# Side-chain recognition between a nanobody and a YlxR family protein

A lysine one place from the end of the chain marked the site on the target, a YlxR family protein from Rothia. It offered a binder a positive charge, a long aliphatic stem and a backbone available for hydrogen bonding.

Target sequence: MRTCVGCRATEPAQVLTRVALQTVEGSTPAAVFDEQRTLGGRGAWIHPGKDCLDKALKKGAFNRAFRTRVTTDQLVIKT

Starting nanobody: QLQLVESGGGLVQAGGSLRLSCTASGRSSRMGWFRQGPGKEREFVALIVWSDGSTYYADSVKGRFTISRDNAKNTLYLQMNSLKSEDTAVYYCAAINPGYPGYMLYLYWGKGTRVTVSS

The predicted pose of the binder on its target:
Amino acid sequence: MRTCVGCRATEPAQVLTRVALQTVEGSTPAAVFDEQRTLGGRGAWIHPGKDCLDKALKKGAFNRAFRTRVTTDQLVIKT
Amino acid sequence: QLQLVESGGGLVQAGGSLRLSCTASGRSSRMGWFRQGPGKEREFVALIVWSDGSTYYADSVKGRFTISRDNAKNTLYLQMNSLKSEDTAVYYCAAINPGYPGYMLYLYWGKGTRVTVSS
Repeated sequence: MRTCVGCRATEPAQVLTRVALQTVEGSTPAAVFDEQRTLGGRGAWIHPGKDCLDKALKKGAFNRAFRTRVTTDQLVIKT
Repeated sequence: QLQLVESGGGLVQAGGSLRLSCTASGRSSRMGWFRQGPGKEREFVALIVWSDGSTYYADSVKGRFTISRDNAKNTLYLQMNSLKSEDTAVYYCAAINPGYPGYMLYLYWGKGTRVTVSS
């Protein structure tokens, strides 16, 4: 069970989408979607979709989840 | 582009059953059903992970709904039994894929199919 960082509902991890950090030398780490679960380290979990993503971005949820400042410009949902 | 077409919605009395179908134009990493009731936010109903066939359900539908698939037809099903008035909603098929290049997420929705459960 994992908690969505957008809406705070608890779901099985497979219902949520994993967000992980991609390290960039000399730069703030970037939060990215890790659908294939290939990235290591701390994960944040979120319902797939713009509603929960927008809630998380508005309240700085990824900075809290990762306990550091992260960039979120790579968290892109295409439709 | 992935296209999703739902069917099978309709009007049914409480205690009844309906089977929803969703035909996809291609493969997805995860597929599932979400629903939006009157005046409510869209909520998770059921999901299947395509690679291993594992299934997941919202607590409100466990034991009453069954998600399944037909790989040959790229079709997702939702068997809804013991329907209740609170199941009244527009049901959406959804598909989730990783995006390339990079770490993008592709999220596809069908247009939805209406289910109305009368008492």

Every structure and binding outcome described here was computed, not measured. Residues were numbered sequentially along each chain, without an antibody scheme. Each design mutated the binder and was compared with the reference, the best design so far.

## Design 1

Arginine 30 was changed to tyrosine and tyrosine 106 to phenylalanine. Arg30 had hydrogen-bonded to target Thr17 and the Gln14 and Leu16 backbones, and formed a salt bridge with Glu35; Tyr106 had touched target Lys78. Predicted binding was far weaker, and no reliable complex emerged. Losing the arginine's polar network probably mattered more than losing one hydroxyl.

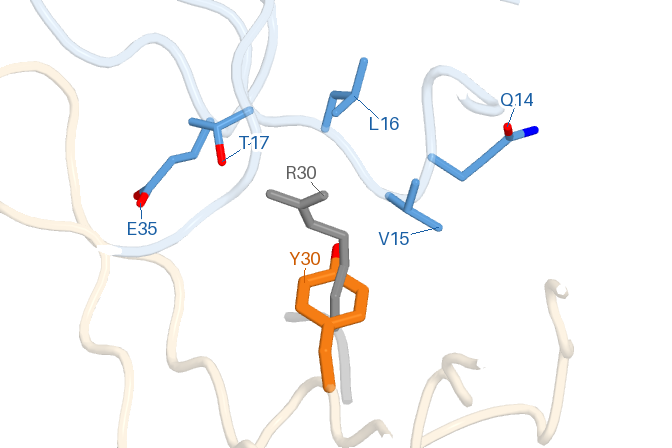
Arginine 30 (old side chain, gray) to tyrosine (new, orange), with target Gln14, Thr17 and Glu35 (blue). Here and below, any dashes link polar atoms that lie close in one sampled model; only those that persist from model to model count as bonds in the text.

## Design 2

Tyrosine 100 went to aspartate, leucine 105 to asparagine and leucine 107 to phenylalanine. Tyr100 had hydrogen-bonded to target Gln36, while both leucines had touched target Ile77 and paired with the Lys78 backbone. Predicted affinity was much lower, with no dependable pose. Polar asparagine may have suited Leu105's place against target Phe33 poorly.

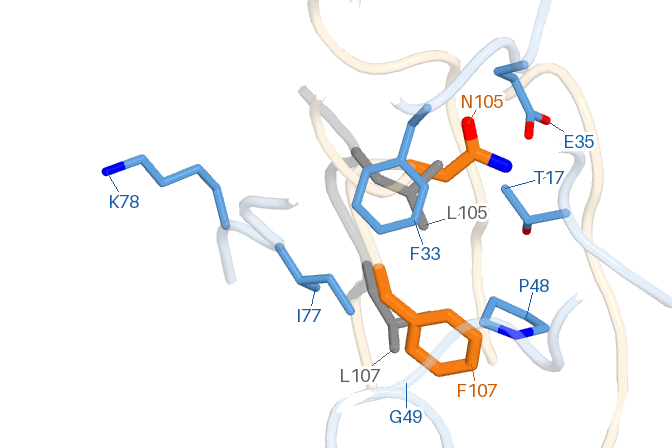
Leucine 105 to asparagine and leucine 107 to phenylalanine, overlaid on the reference pose near target Phe33 and Ile77.

## Design 3

The mutations were leucine 47 to glutamate and tyrosine 56 to glutamine. Leu47 had grazed target Gln14, and Tyr56 had covered target Pro12, Gln14 and Val15. This was a far poorer predicted binder that could not be placed confidently, perhaps for want of that aromatic cover.

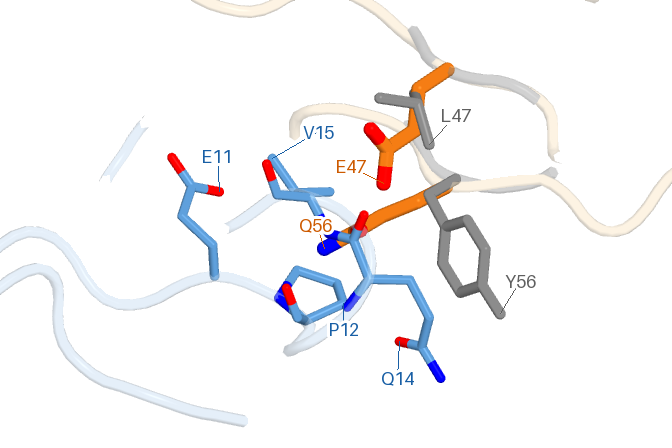
Leucine 47 to glutamate and tyrosine 56 to glutamine, overlaid near target Pro12, Gln14 and Val15.

## Design 4

Leucine 105, nestled against target Thr17, Phe33, Glu35, Pro48 and Ile77, went to phenylalanine, and tyrosine 106, beside target Lys78, to glutamate. Predicted affinity was essentially unchanged, so the start remained the reference. Phe105 kept most of the packing, and Glu106 formed a salt bridge with Lys78. The surface apparently accommodated a larger hydrophobic group.

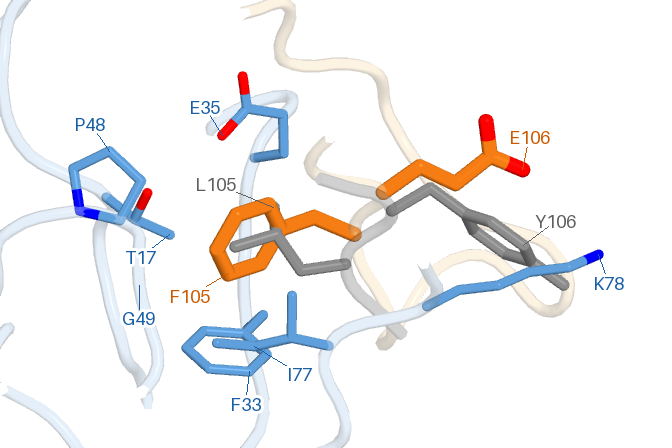
Leucine 105 to phenylalanine and tyrosine 106 to glutamate, with target Phe33 and Lys78.

## Design 5

Tyrosine 100, the partner of target Gln36, was changed to phenylalanine, and leucine 107, against target Ile77, to glutamate. Predicted binding was stronger, and this design became the reference. Phe100 made no steady contact, whereas Glu107 added packing against target Pro48 and a hydrogen bond to the Gly49 backbone. Binder Phe34 and Trp109 also reached Pro48. A closer fit around this loop may explain the gain, although neither mutation was isolated.

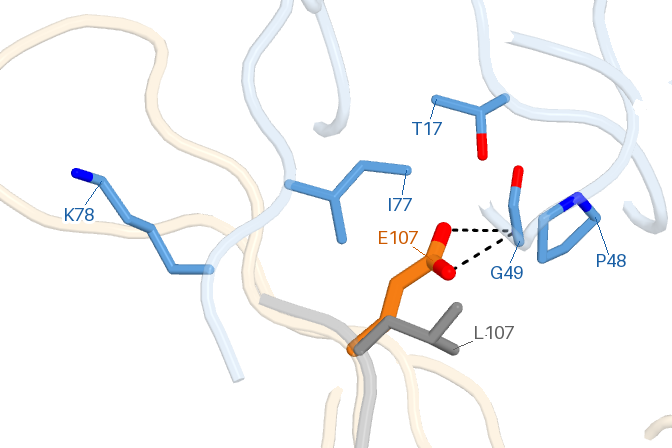
Leucine 107 to glutamate, with target Pro48, Gly49 and Ile77.

## Design 6

Phenylalanine 100, without a steady partner, went to threonine, and glutamate 107, bonded to target Gly49, to isoleucine. The design was about level by the score and was not retained. Ile107 lost that bond but still touched target Pro48 and Ile77, suggesting that the acid was dispensable.

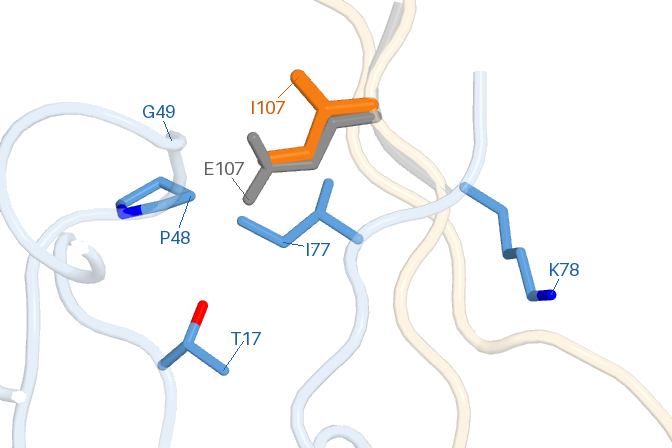
Glutamate 107 to isoleucine, with target Pro48, Gly49 and Ile77.

## Design 7

Tyrosine 56 went to alanine, leucine 105 to aspartate and tyrosine 106 to arginine. Their target partners had included Gln14, Phe33 and Lys78, respectively. The combination was expected to reduce affinity sharply and gave no credible pose. Aspartate near target Glu35 and arginine near Lys78 could both have met charge repulsion.

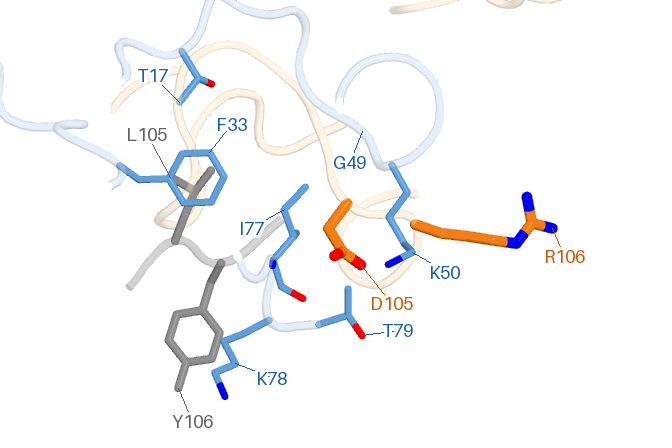
Leucine 105 to aspartate and tyrosine 106 to arginine, overlaid near target Phe33 and Lys78.

## Design 8

Tyrosine 106, on target Lys78, was changed to histidine, and glutamate 107, at target Pro48 and Gly49, to lysine. Predicted binding was much weaker, and the placement was uncertain. A site that accepted acidic and aliphatic residues at binder position 107 may have disfavored a positive charge.

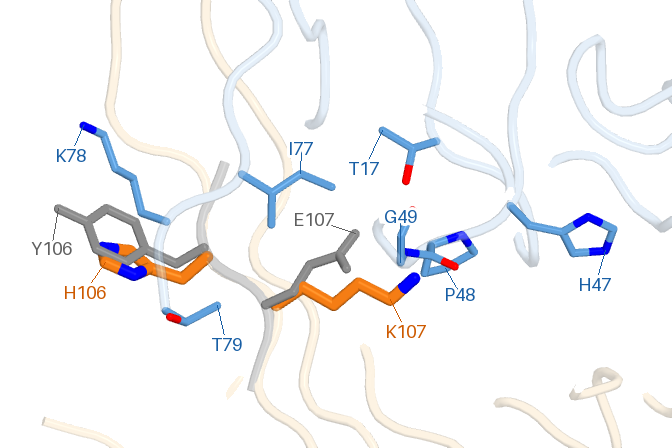
Tyrosine 106 to histidine and glutamate 107 to lysine, overlaid near target Gly49 and Lys78.

## Design 9

Arginine 30, bonded to the target backbone from Gln14 to Leu16, went to asparagine, and tyrosine 106, on target Lys78, to tryptophan. A far poorer predicted binder resulted, without a convincing complex. Asparagine, though polar, was probably too short to span the arginine's partners.

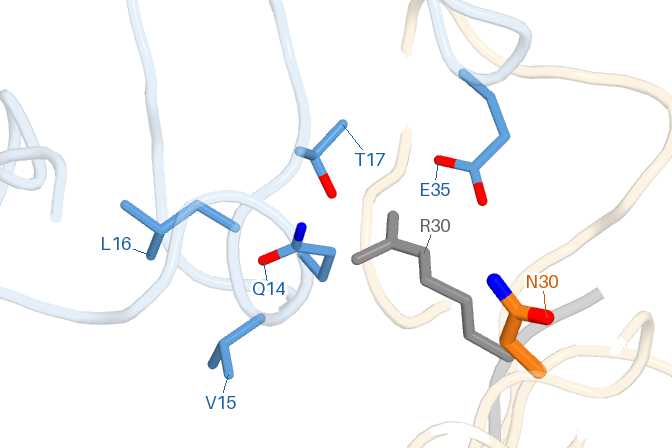
Arginine 30 to asparagine, overlaid near target Gln14, Leu16 and Glu35.

## Design 10

Proline 98 went to leucine and tyrosine 103 to arginine. Pro98 had rested on target Glu35 and Gln36, and Tyr103 on target Gln22, Val32 and Leu39. Predicted affinity was lower. Arg103 gained a salt bridge to target Asp34, which seemingly did not repay the lost Gln22 and Gln36 contacts.

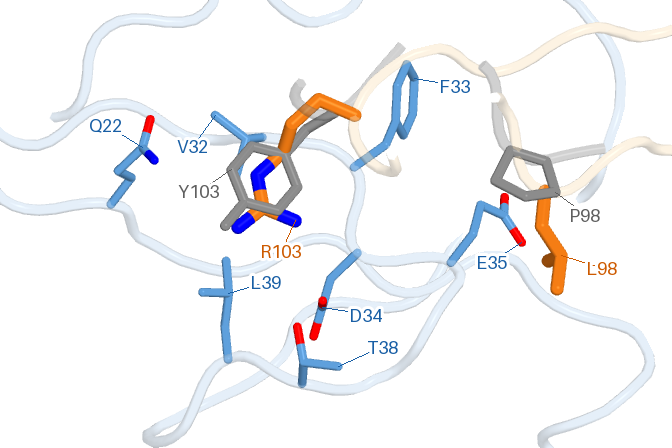
Proline 98 to leucine and tyrosine 103 to arginine, with target Gln22, Asp34 and Glu35.

## Design 11

Valine 49, which lacked a steady contact, was changed to isoleucine, and isoleucine 96, on target Pro48, to phenylalanine. The pair was expected to enhance affinity and entered the reference. Ile49 brushed target Gln14, Phe96 covered target Pro48 and Gly49, and binder Arg42 formed a salt bridge with target Asp51. Several small gains plausibly added up.

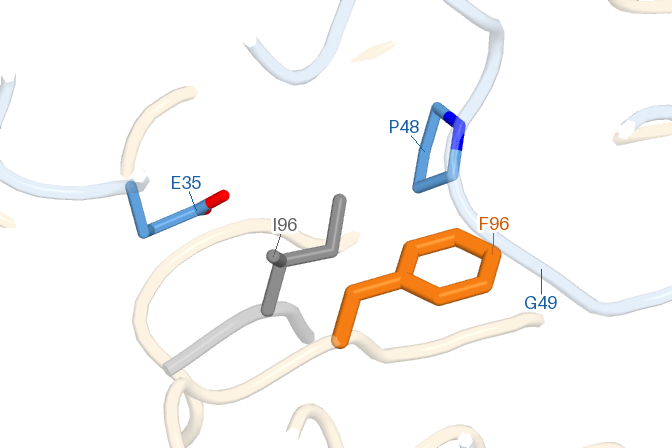
Isoleucine 96 to phenylalanine, with target Pro48 and Gly49.

## Design 12

Leucine 105, against target Phe33 and Glu35, went to isoleucine, and tyrosine 106, against target Lys78, to glutamine. Predicted binding was far weaker. Ile105 preserved the leucine's contacts, but Gln106 scarcely reached Lys78, and binder Pro98 left Glu35. These modest losses did not fully explain so large a drop.

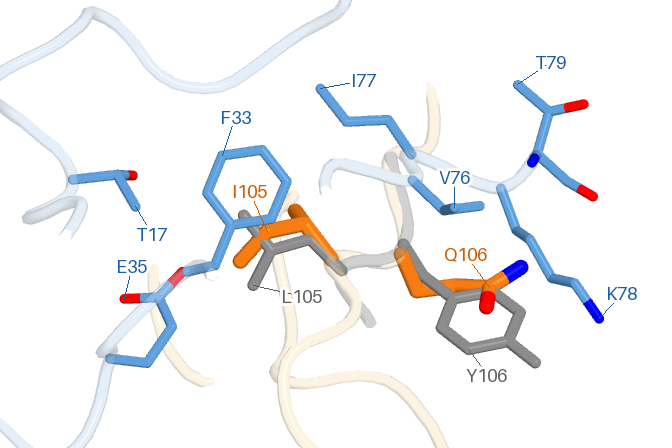
Leucine 105 to isoleucine and tyrosine 106 to glutamine, with target Phe33, Glu35 and Lys78.

## Design 13

The mutations were leucine 105 to threonine and glutamate 107 to leucine. Leu105 had touched target Phe33, and Glu107 in this reference had hydrogen-bonded to the target Lys50 backbone. The design was far inferior by the score and lacked a trustworthy pose. Because the start had accommodated Leu107, the small, polar threonine was the likelier cause.

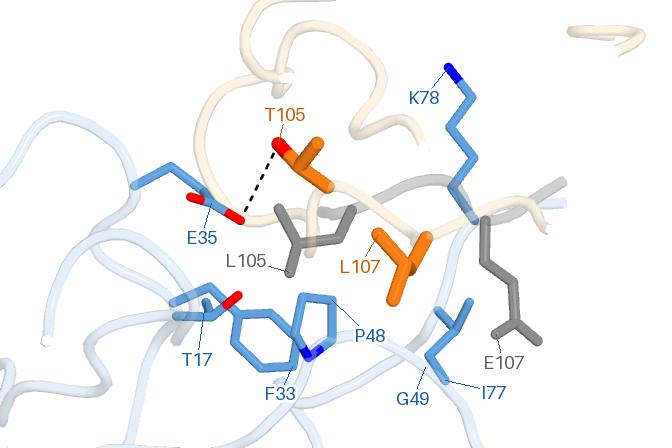
Leucine 105 to threonine and glutamate 107 to leucine, with target Phe33, Gly49 and Ile77.

## Design 14

Arginine 30, paired with target Glu35, went to threonine, and phenylalanine 96, over target Pro48 and Gly49, to tyrosine. Predicted affinity was much lower, and no clear binding mode appeared. Threonine presumably lacked the charge and reach to replace arginine.

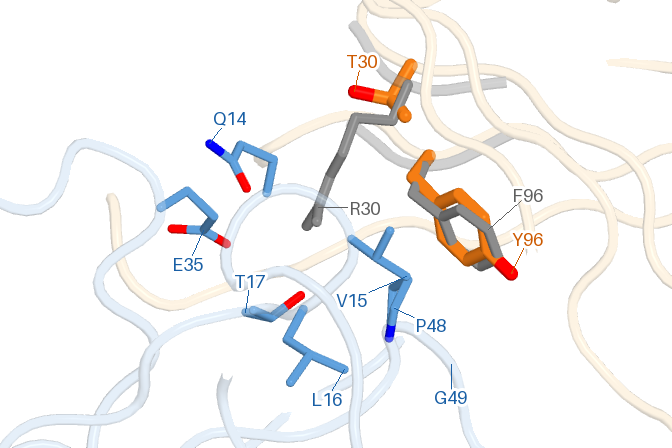
Arginine 30 to threonine and phenylalanine 96 to tyrosine, with target Glu35 and Pro48.

## Design 15

Leucine 105 went to threonine, tyrosine 106 to glutamate and glutamate 107 to leucine. This stretch had contacted target Phe33, Ile77 and Lys78, among others. Predicted binding was far weaker, and the pose shifted. Thr105 hydrogen-bonded to target Glu35 and Leu107 touched target Pro48, but Glu106 had no steady partner. Backbone pairing with the target's tail disappeared, possibly because Leu105 had held it in register.

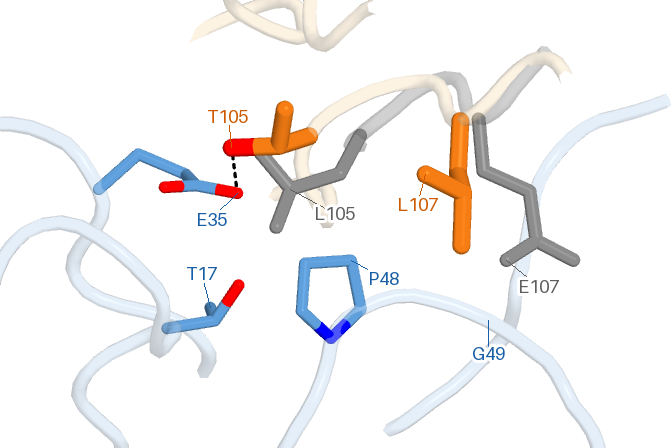
Leucine 105 to threonine and glutamate 107 to leucine near target Glu35 and Pro48, with the old binder overlaid on the new pose.

## Design 16

Arginine 30 was changed to glycine, phenylalanine 96 to tryptophan and tyrosine 103 to aspartate. Their target partners had included Glu35, Pro48 and Val32, respectively. This was a much poorer predicted binder, with no reliable placement. Stripping both a polar network and aromatic packing was the likely reason.

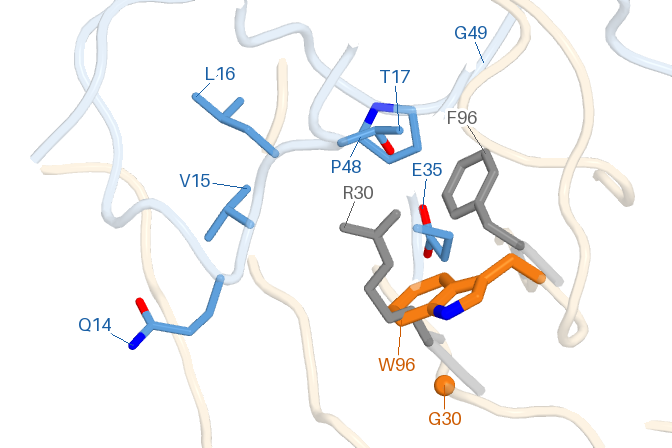
Arginine 30 to glycine and phenylalanine 96 to tryptophan, overlaid near target Glu35 and Pro48.

## Design 17

Serine 28 went to alanine, phenylalanine 96 back to isoleucine and methionine 104 to glutamate. Ser28 had lacked a steady partner, Phe96 had covered target Pro48 and Gly49, and Met104 had touched target Val76 and Lys78. Predicted affinity was higher, making this the reference. Ala28 remained unengaged, Ile96 kept Pro48, and Glu104 both packed against Lys78 and formed a salt bridge with it. That charge pairing was a plausible contributor, though never tested alone.

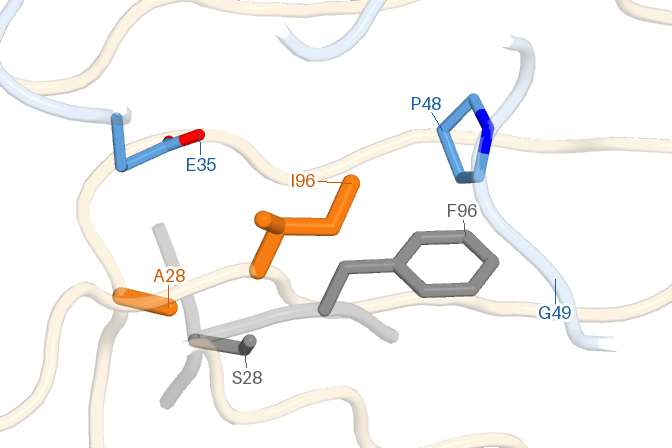
Serine 28 to alanine and phenylalanine 96 to isoleucine, with target Glu35, Pro48 and Gly49.

## Design 18

Asparagine 97, which had grazed target Glu35, went to glycine, and leucine 105, against target Thr17, Phe33 and Glu35, to threonine. The pair was expected to reduce affinity greatly and left the pose unresolved. Threonine probably again packed too little, and glycine may have loosened the loop.

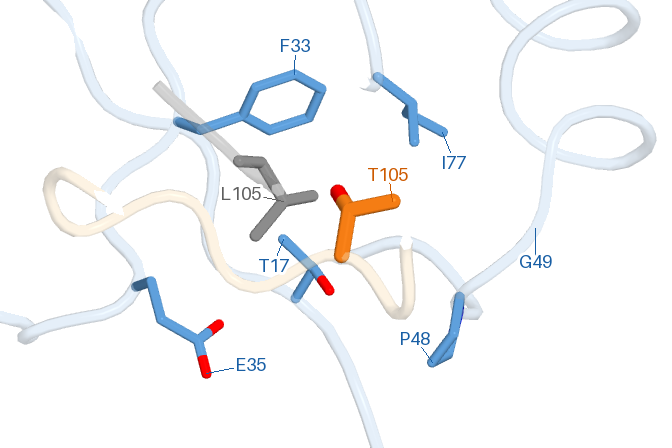
Leucine 105 to threonine, overlaid near target Thr17, Phe33 and Glu35.

## Design 19

Tyrosine 103 went to histidine, glutamate 104 to arginine and glutamate 107 to proline. Tyr103 had touched target Val32, while the glutamates had held target Lys78 by its charge and backbone, respectively. Predicted binding was far weaker, without a dependable complex. Arginine may have repelled the lysine, and proline could not donate a backbone hydrogen bond.

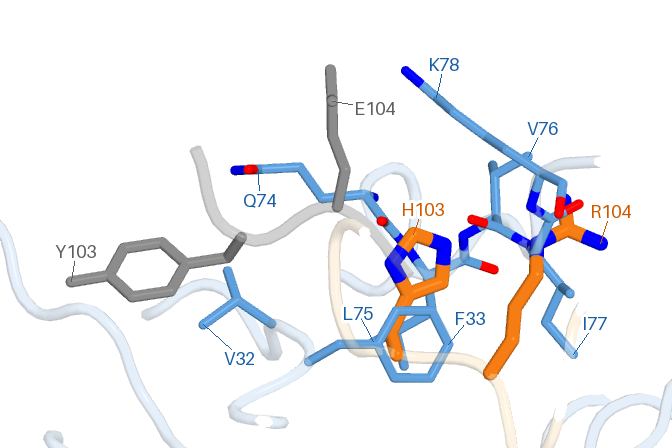
Tyrosine 103 to histidine and glutamate 104 to arginine, overlaid near target Val32 and Lys78.

## What the predictions favored

Design 17 was the best overall and a far better predicted binder than the start. It carried serine 28 to alanine, valine 49 to isoleucine, tyrosine 100 to phenylalanine, methionine 104 to glutamate and leucine 107 to glutamate.

Final nanobody: QLQLVESGGGLVQAGGSLRLSCTASGRASRMGWFRQGPGKEREFVALIIWSDGSTYYADSVKGRFTISRDNAKNTLYLQMNSLKSEDTAVYYCAAINPGFPGYELYEYWGKGTRVTVSS

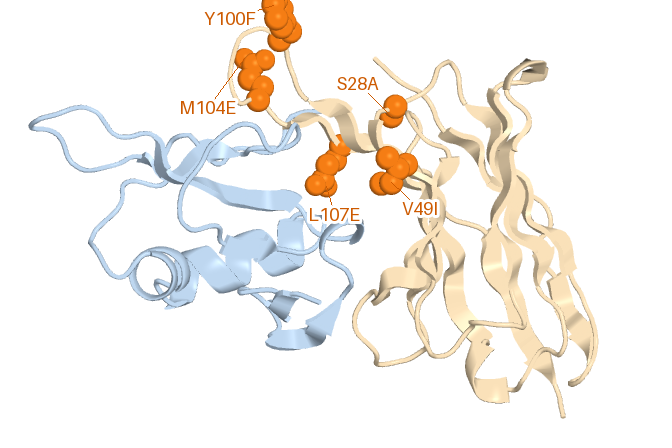
The final complex, with the target pale blue, the binder pale orange and side chains differing from the start as orange spheres.

The predictions favored two binder anchors: Arg30, joining the target's Gln14 to Thr17 segment and Glu35, and leucine or phenylalanine at 105, against target Thr17 and Phe33. Around them they favored tyrosines at binder positions 56 and 103, and isoleucine or phenylalanine at 96 over target Pro48. Target Lys78 was best met in three ways: by an acid at binder position 104, packing from Tyr106, and backbone hydrogen bonds from 105 and 107, where glutamate or an aliphatic residue served.

Because mutations always came in groups, the cautions were inferences. The predictions disfavored replacing binder Arg30, putting polar or beta-branched residues at 105, placing positive charge at 104, 106 or 107, and interrupting the backbone pairing with proline.